How does an antibody cover a greasy patch while satisfying the charges around it? This site on a polyketide cyclase/dehydrase from Pseudomonadota poses that problem, with valine, leucine and isoleucine lying among histidines and charged side chains. The binder is an antibody Fv. All structures and outcomes here are computed, not measured.

Target: MTEVSTSIEISASADKVWAIIGGFDNLPQWLNLIRTSTLEDGGRVRRLEAVGGALIVERLLSFDEAERRFSYSHLEAPDPVTDYVSEMRVSPLDEGRCTVVWACRFTPVSVSEAEAIAHFDGIYSVGLHALKALVEG

Starting design: VH: QVQLVQSGAEVKKPGASVKVSCKASGYNFMKYLYHWVRQAPGQGLEWMGRINPYSGDTKYAPRLQDRVTMTRDTSTSTVYMELSSLRSEDTAVYYCARTDLSDIFLDFYWGQGTTVTVSS VL: DVVMTQSPLSLPVTLGQPASISCKSSQSHKFWLMDAGINWFQQRPGQSPRRLIYEVSKRDSGVPDRFSGSGSGTDFTLKISRVEAEDVGVYYCMQLYPGSSTFGQGTRLEIK

Structure prediction before any mutation:
């Protein structure tokens, strides 16, 4: 089981950051690598269109408003991985700072572990840095 | 208006170092990634690395990682590329370029280039 | 290390005729982020490079519609439907990637 974890410290309250990322369909508002998001199945599934036209369908597995975290899996994705589960979490450091963690685990299929790590770390790193710039700017 | 203005031409001897600057103006310096690309005479483009000016994070091309250092000065909106242990094959035009931090594919803008000549 | 290999390296073309330039990646583009990072640049003599195509097939601002990009996986193509005199220069493909980026070796387009 391959794991990826990316984190960033943001000079903003956990609530301010959660207001942006805590909406399951809100990914395009802060991650431009994802062009569109449409909710299905009563809001438990998001259908994503990514840069280059890739289509990704993800199912919400858990959502915790109080702890500011949620997890999800692939229903359909072009990525050559199986058993993909991801989590986003916002944890306060103090009243004006927080840490955001975006992590996943999966099993690569017919690709190297290094290639798969680079893919998800690339997405998460771009997203977290863009989120930081958006919120702090 | 968006500008990336690079420092002037340099002439160096083998074994020396060179530090090229690239000053951004007309936009929010902190919202972009900055790349360095070089081109030896008659040769193609070689990506050298990039820096995130917000965090200071860098990535370098494996061929150059032992000799290249990229830094920034946020107070002057300037990124720097320093190449050490210069050799004659480091003679090239050195370009800085930027890409959007949040959408790394949309904006790609080039500086004017800086000629570095390494000769004995 | 990803290597981007262009062909041909030299491309003489008659004015008004089509041109096609191939770019092949040494690694499988089984991940959509790597495909999305495919760019094409034009460098006219004595000038800085100029981007023509991003995200495999999207034209950058001000680029004429005679330029088009296509491809997936390991194989990518830049096409010029009708070559004009101003198209003389060197064309580079690039894989732009958050962790590391790579140019192809270039294709010199000439009017014959």
């Amino acid at each position: 089981m391959t794991e990826v974890s990316t984190s960033i410290e943001i000079s903003a309250s956990a609530d301010k950051v959660w207001a942006i990322i805590g909406g399951f369909d809100n990914l395009p508002q802060w991650l431009n690598l994802i062009r569109t998001s449409t909710l299905e199945d009563g809001g438990r599934v998001r259908r994503l269109e990514a840069v280059g036209g890739a289509l990704i369908v993800e199912r919400l597995l858990s959502f915790d408003e109080a702890e500011r975290r949620f997890s999800y899996s692939h229903l359909e994705a072009p990525d050559p991985v199986t058993d993909y589960v991801s989590e986003m979490r916002v944890s306060p450091l103090d009243e004006g700072r927080c840490t955001v963690v975006w992590a996943c685990r999966f099993t690569p299929v017919s690709v190297s572990e290094a290639e798969a790590i680079a893919h998800f770390d690339g997405i998460y790193s771009v997203g977290l840095h863009a989120l930081k710039a958006l919120v702090e700017g | 208006q968006v500008q990336l203005v690079q420092s002037g031409a340099e002439v160096k001897k083998p074994g020396a170092s060179v530090k090229v600057s690239c000053k951004a103006s007309g936009y929010n310096f902190m919202k972009y990634l900055y790349h360095w690309v070089r081109q030896a005479p008659g040769q193609g483009l070689e990506w050298m690395g990039r820096i995130n000016p917000y965090s200071g994070d860098t990535k370098y091309a494996p061929r150059l990682q032992d000799r290249v250092t990229m830094t920034r000065d946020t107070s002057t909106s300037t990124v720097y590329m320093e190449l050490s242990s210069l050799r004659s094959e480091d003679t090239a035009v050195y370009y800085c370029a930027r890409t959007d931090l949040s959408d790394i594919f949309l904006d790609f803008y080039w500086g004017q280039g800086t000629t570095v000549t390494v000769s004995s | 290390d990803v290597v981007m290999t262009q062909s041909p390296l030299s491309l003489p073309v008659t004015l008004g005729q089509p041109a096609s330039i191939s770019c092949k990646s040494s690694q499988s583009h089984k991940f959509w982020l790597m495909d999305a990072g495919i760019n094409w640049f034009q460098q006219r003599p004595g000038q800085s490079p100029r981007r023509l195509i991003y995200e495999v097939s999207k034209r950058d601002s001000g680029v004429p519609d005679r330029f088009s990009g296509s491809g997936s996986g390991t194989d990518f193509t830049l096409k010029i439907s009708r070559v004009e005199a101003e198209d003389v220069g060197v064309y580079y493909c690039m894989q732009l990637y958050p962790g590391s980026s790579t140019f192809g070796q270039g294709t010199r387009l000439e009017i014959k």

Numbering is sequential along each chain. Binder residues carry VH or VL, and unprefixed residues are the target's. Each variant is compared with its parent, the best design so far.

Problem: VH S55 grazes H129, and VL L33 rests against the target's own L33. What do VH S55Q and VL L33F do together?

Solution: The variant scores far below the parent and yields no reliable pose. The larger side chains may crowd the interface, but neither can be blamed alone.

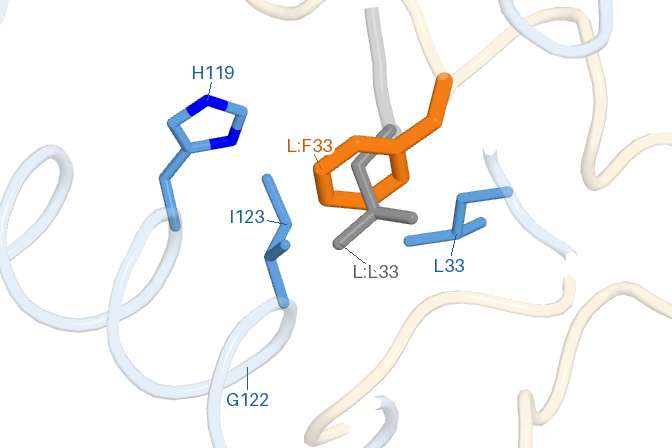
VL L33F near target L33, H119, G122 and I123, with the old side chain gray, the new one orange and target residues blue. Here and below, any dashes link polar atoms that lie close in one sampled model; the text goes by what most predictions agree on, which may be fewer bonds.

Problem: VL E55 forms a salt bridge with R35, touches V51 and hydrogen-bonds to the G52 backbone. How does VL E55D fare?

Solution: It greatly underperforms in silico. No dependable pose emerges, but aspartate, one methylene shorter, probably cannot reach the same partners despite keeping the charge.

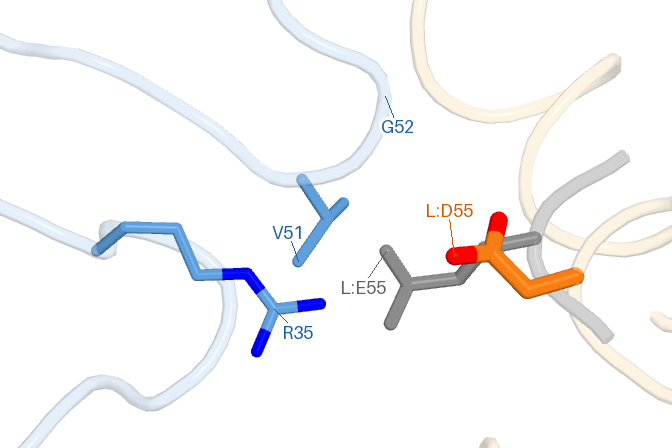
VL E55D with target R35, V51 and G52.

Problem: VL W32, in CDR-L1, nestles among A50, V51, A54, I56, P78, H119 and I123 and hydrogen-bonds to D79. What follows from VL W32Q?

Solution: The design scores far below the parent and cannot be placed with confidence. A flexible polar amide is probably a poor replacement for a broad ring in this largely nonpolar pocket.

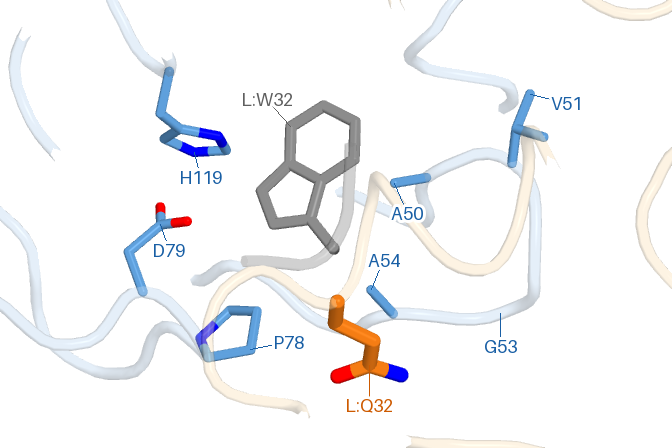
VL W32Q among target A50, V51, A54, P78, D79 and H119.

Problem: VL G99, in CDR-L3, makes no lasting contact. What does VL G99N change?

Solution: This variant outperforms in silico and becomes the parent. The asparagine hydrogen-bonds to D121, which plausibly explains the gain, although VL W32 loses its bond to D79.

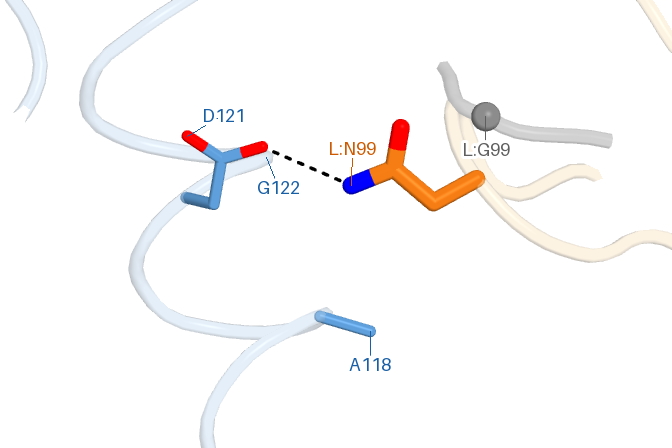
VL G99N beside target A118, D121 and G122.

Problem: VL W32 fills its pocket, while VL K58 sits near the similarly positive R35. What about VL W32Y with VL K58G?

Solution: The pair scores far below the parent. Removing a repulsion might have been expected to help, and without a trustworthy pose, contacts cannot explain the loss or assign it to either substitution.

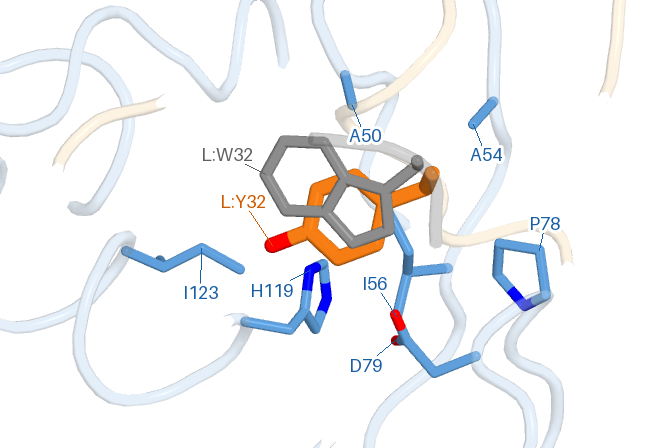
VL W32Y among target A50, A54, I56, H119 and I123.

Problem: VH N52, in CDR-H2, only brushes H129 in this parent. How does VH N52I compare?

Solution: It outperforms in silico by a wide margin and is carried forward. Isoleucine lies against H129, VH Y54 gains a hydrogen bond to that histidine, and VH I104 and VH F105 meet V126. The histidine ring apparently suits a nonpolar neighbor here.

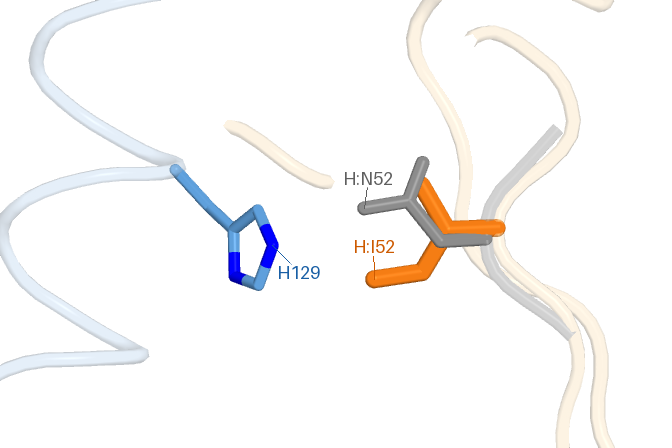
VH N52I at target H129, with the old binder laid onto the new pose.

Problem: VH D103, in CDR-H3, hydrogen-bonds to N32. What is the effect of VH D103N?

Solution: It scores below the parent. The asparagine touches N32 without that bond, and the pose shifts. The neutral amide may be a weaker acceptor than the carboxylate.

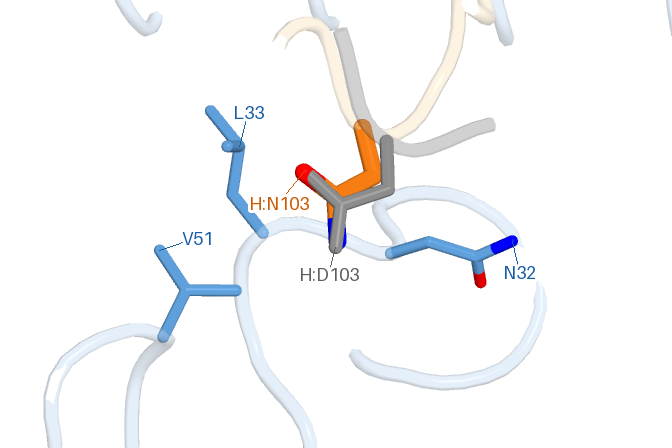
VH D103N near target N32, L33 and V51, with the old binder laid onto the new pose.

Problem: VL S28 hydrogen-bonds to E115 through backbone and side chain, and VL D35 lies against G52. Where do VL S28K and VL D35F leave the design?

Solution: It scores far below the parent. Both new residues merely skim those partners. Lysine forms no salt bridge with E115, so close contacts seem to be traded for unused bulk.

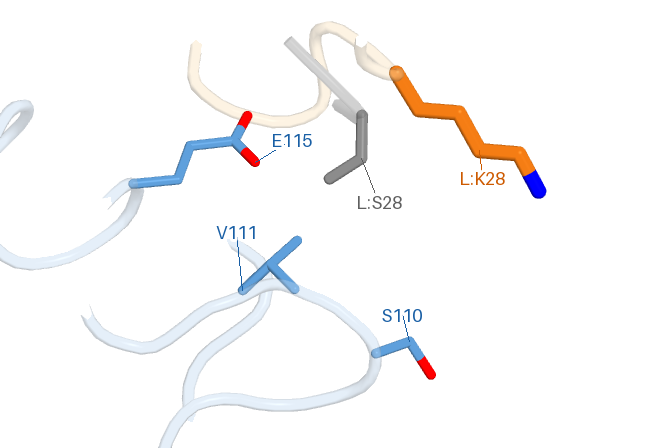
VL S28K near target S110, V111 and E115.

Problem: VH K31 grazes G137, while VL P98 sits against G122, S125 and V126. What happens with VH K31L and VL P98T?

Solution: The variant underperforms heavily in silico. In a shifted pose, leucine hardly reaches A133 and threonine keeps only V126. Losing proline's fit against the helix may matter, though the two effects are not separated.

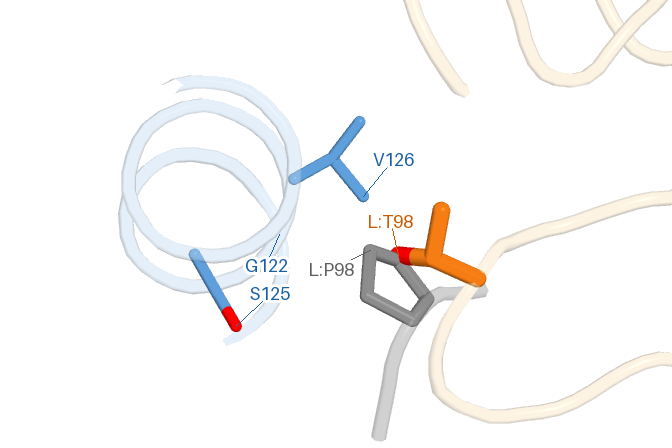
VL P98T against target G122, S125 and V126.

Problem: VH K31 is at the interface's edge by G137, and VL N99 now hydrogen-bonds to D121 and S125. How do VH K31R and VL N99R fare?

Solution: Together they score far below the parent. The pose moves, VH R31 brushes A133 and L134, and VL R99 lies on A118 with neither hydrogen bond. Arginine may be too long for the spot asparagine occupies.

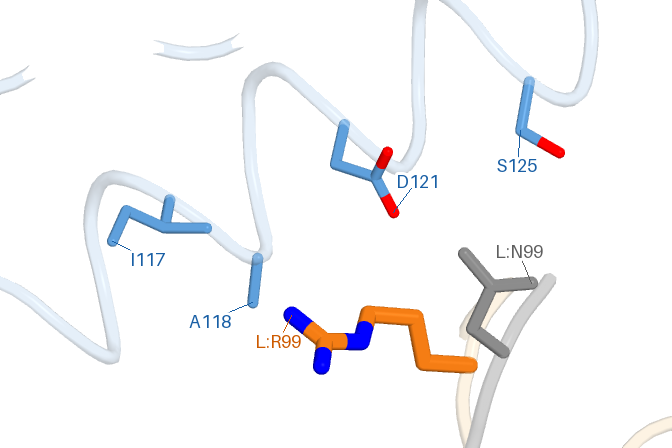
VL N99R near target I117, A118, D121 and S125.

Problem: VL W32 occupies its pocket, bonded to D79 in this parent, and VL N99 links D121 and S125. What comes of VL W32Y with VL N99H?

Solution: The combination sharply underperforms in silico. Tyrosine retains much of the pocket but loses L33, I123 and D79, while histidine keeps D121 and trades S125 for G122. The accompanying pose shift may be costly, but its source is unclear.

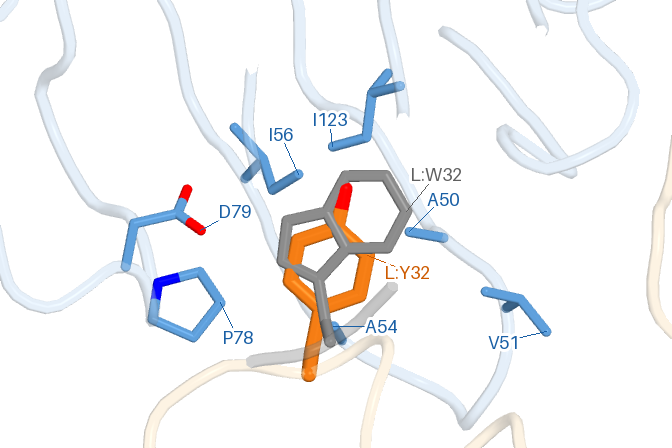
VL W32Y among target A50, V51, I56, D79 and I123.

Problem: VH Y54 hydrogen-bonds to H129 and touches K132, while VL F31 covers P80, V111, E115, A116 and H119. What do VH Y54D and VL F31Q bring?

Solution: They score far below the parent. In an altered pose, aspartate forms a salt bridge with K132 but approaches the negative E136, and glutamine makes only glancing contacts. Repulsion and lost aromatic packing could both contribute.

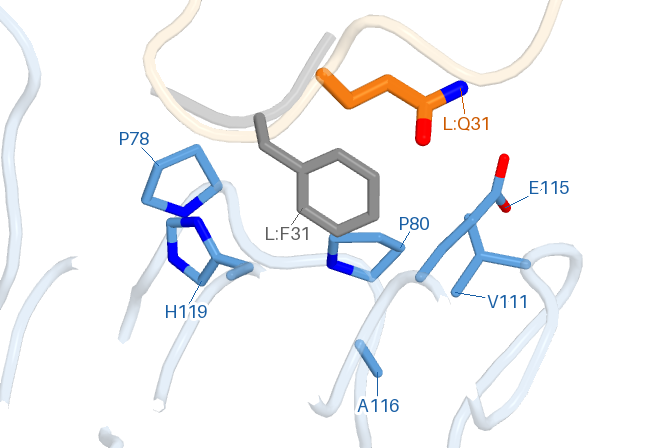
VL F31Q near target P80, V111, E115, A116 and H119.

Problem: VH S102 lightly touches A130 and A133, and VL W32 spans the pocket from A50 to I123. How does VH S102K with VL W32Y compare?

Solution: It underperforms by a large margin in silico. Lysine gains contacts with N32 and A130, and tyrosine stays in the pocket, yet the pose shifts and VH I104 leaves V126. The long lysine may disturb CDR-H3, although it is not tested alone.

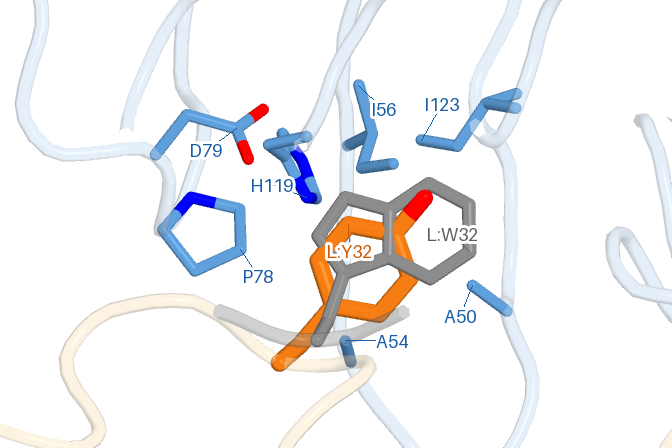
VL W32Y with target A54, I56, P78, H119 and I123.

Problem: VH Y54 contacts K132 and hydrogen-bonds to H129, as VH D103 does to N32. What results from VH Y54V plus VH D103N?

Solution: The variant scores above the parent, and both substitutions are kept. Valine fits against H129, K132 and A133, VH S55 bonds to H129, and asparagine touches N32. Since VH D103N alone underperforms, the gain likely comes from valine, whose compactness may let CDR-H2 settle against the helix.

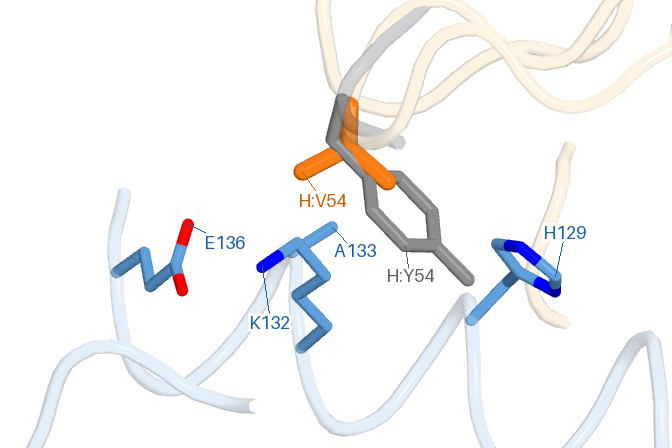
VH Y54V near target H129, K132, A133 and E136, with the old binder laid onto the new pose.

Problem: VL W32 now contacts A50, V51, A54, I56, H119 and I123. What does VL W32Y do by itself?

Solution: It scores about level with the parent, which is retained. Tyrosine exchanges I123 for P78 and keeps the rest. Either ring seems adequate, hinting that the earlier losses with VL W32Y reflect its companion substitutions or their different parents.

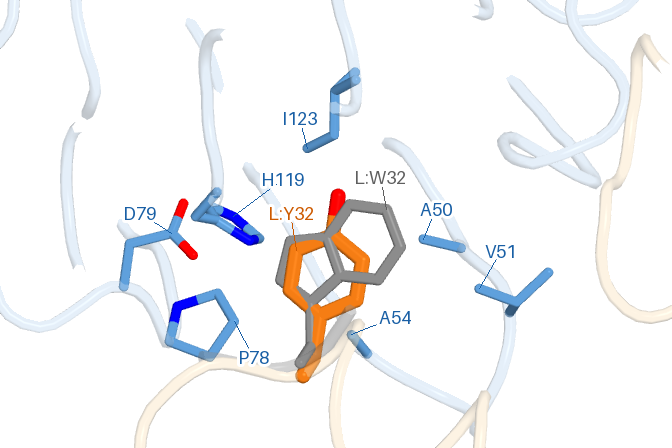
VL W32Y among target A50, V51, A54, P78, H119 and I123.

The best design carries VL G99N, VH N52I, VH Y54V and VH D103N. It scores far above the start, and its interface is predicted with confidence.

Final design: VH: QVQLVQSGAEVKKPGASVKVSCKASGYNFMKYLYHWVRQAPGQGLEWMGRIIPVSGDTKYAPRLQDRVTMTRDTSTSTVYMELSSLRSEDTAVYYCARTDLSNIFLDFYWGQGTTVTVSS VL: DVVMTQSPLSLPVTLGQPASISCKSSQSHKFWLMDAGINWFQQRPGQSPRRLIYEVSKRDSGVPDRFSGSGSGTDFTLKISRVEAEDVGVYYCMQLYPNSSTFGQGTRLEIK

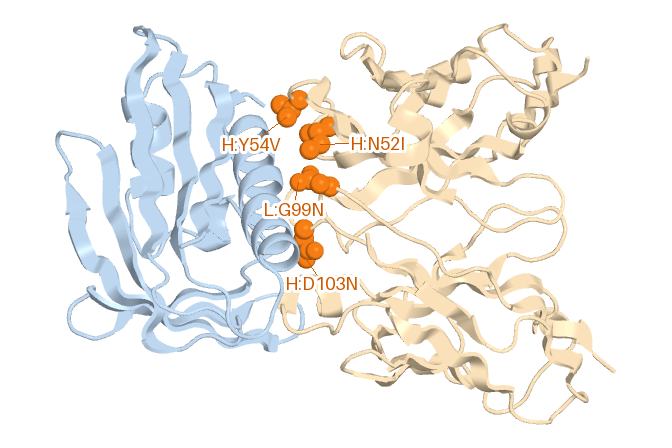
The whole final complex, target pale blue and binder pale orange, with side chains that differ from the start as orange spheres.

The predictions favor an aromatic ring, tryptophan or tyrosine, at VL 32 in the nonpolar pocket, a glutamate at VL 55 to reach R35, and an asparagine at VL 99 to hydrogen-bond with D121. Along the helix bearing H129, they favor compact, branched nonpolar residues at VH 52 and VH 54. VL F31 and VL P98 also appear worth keeping for their packing, though that evidence comes from paired substitutions, and VH N103 shows no benefit of its own.

They disfavor shortening the acid at VL 55 or putting glutamine in the aromatic pocket. Variants that add long or bulky side chains around the rim also score poorly, so a nearby opposite charge is, by itself, a weak reason to introduce lysine or arginine.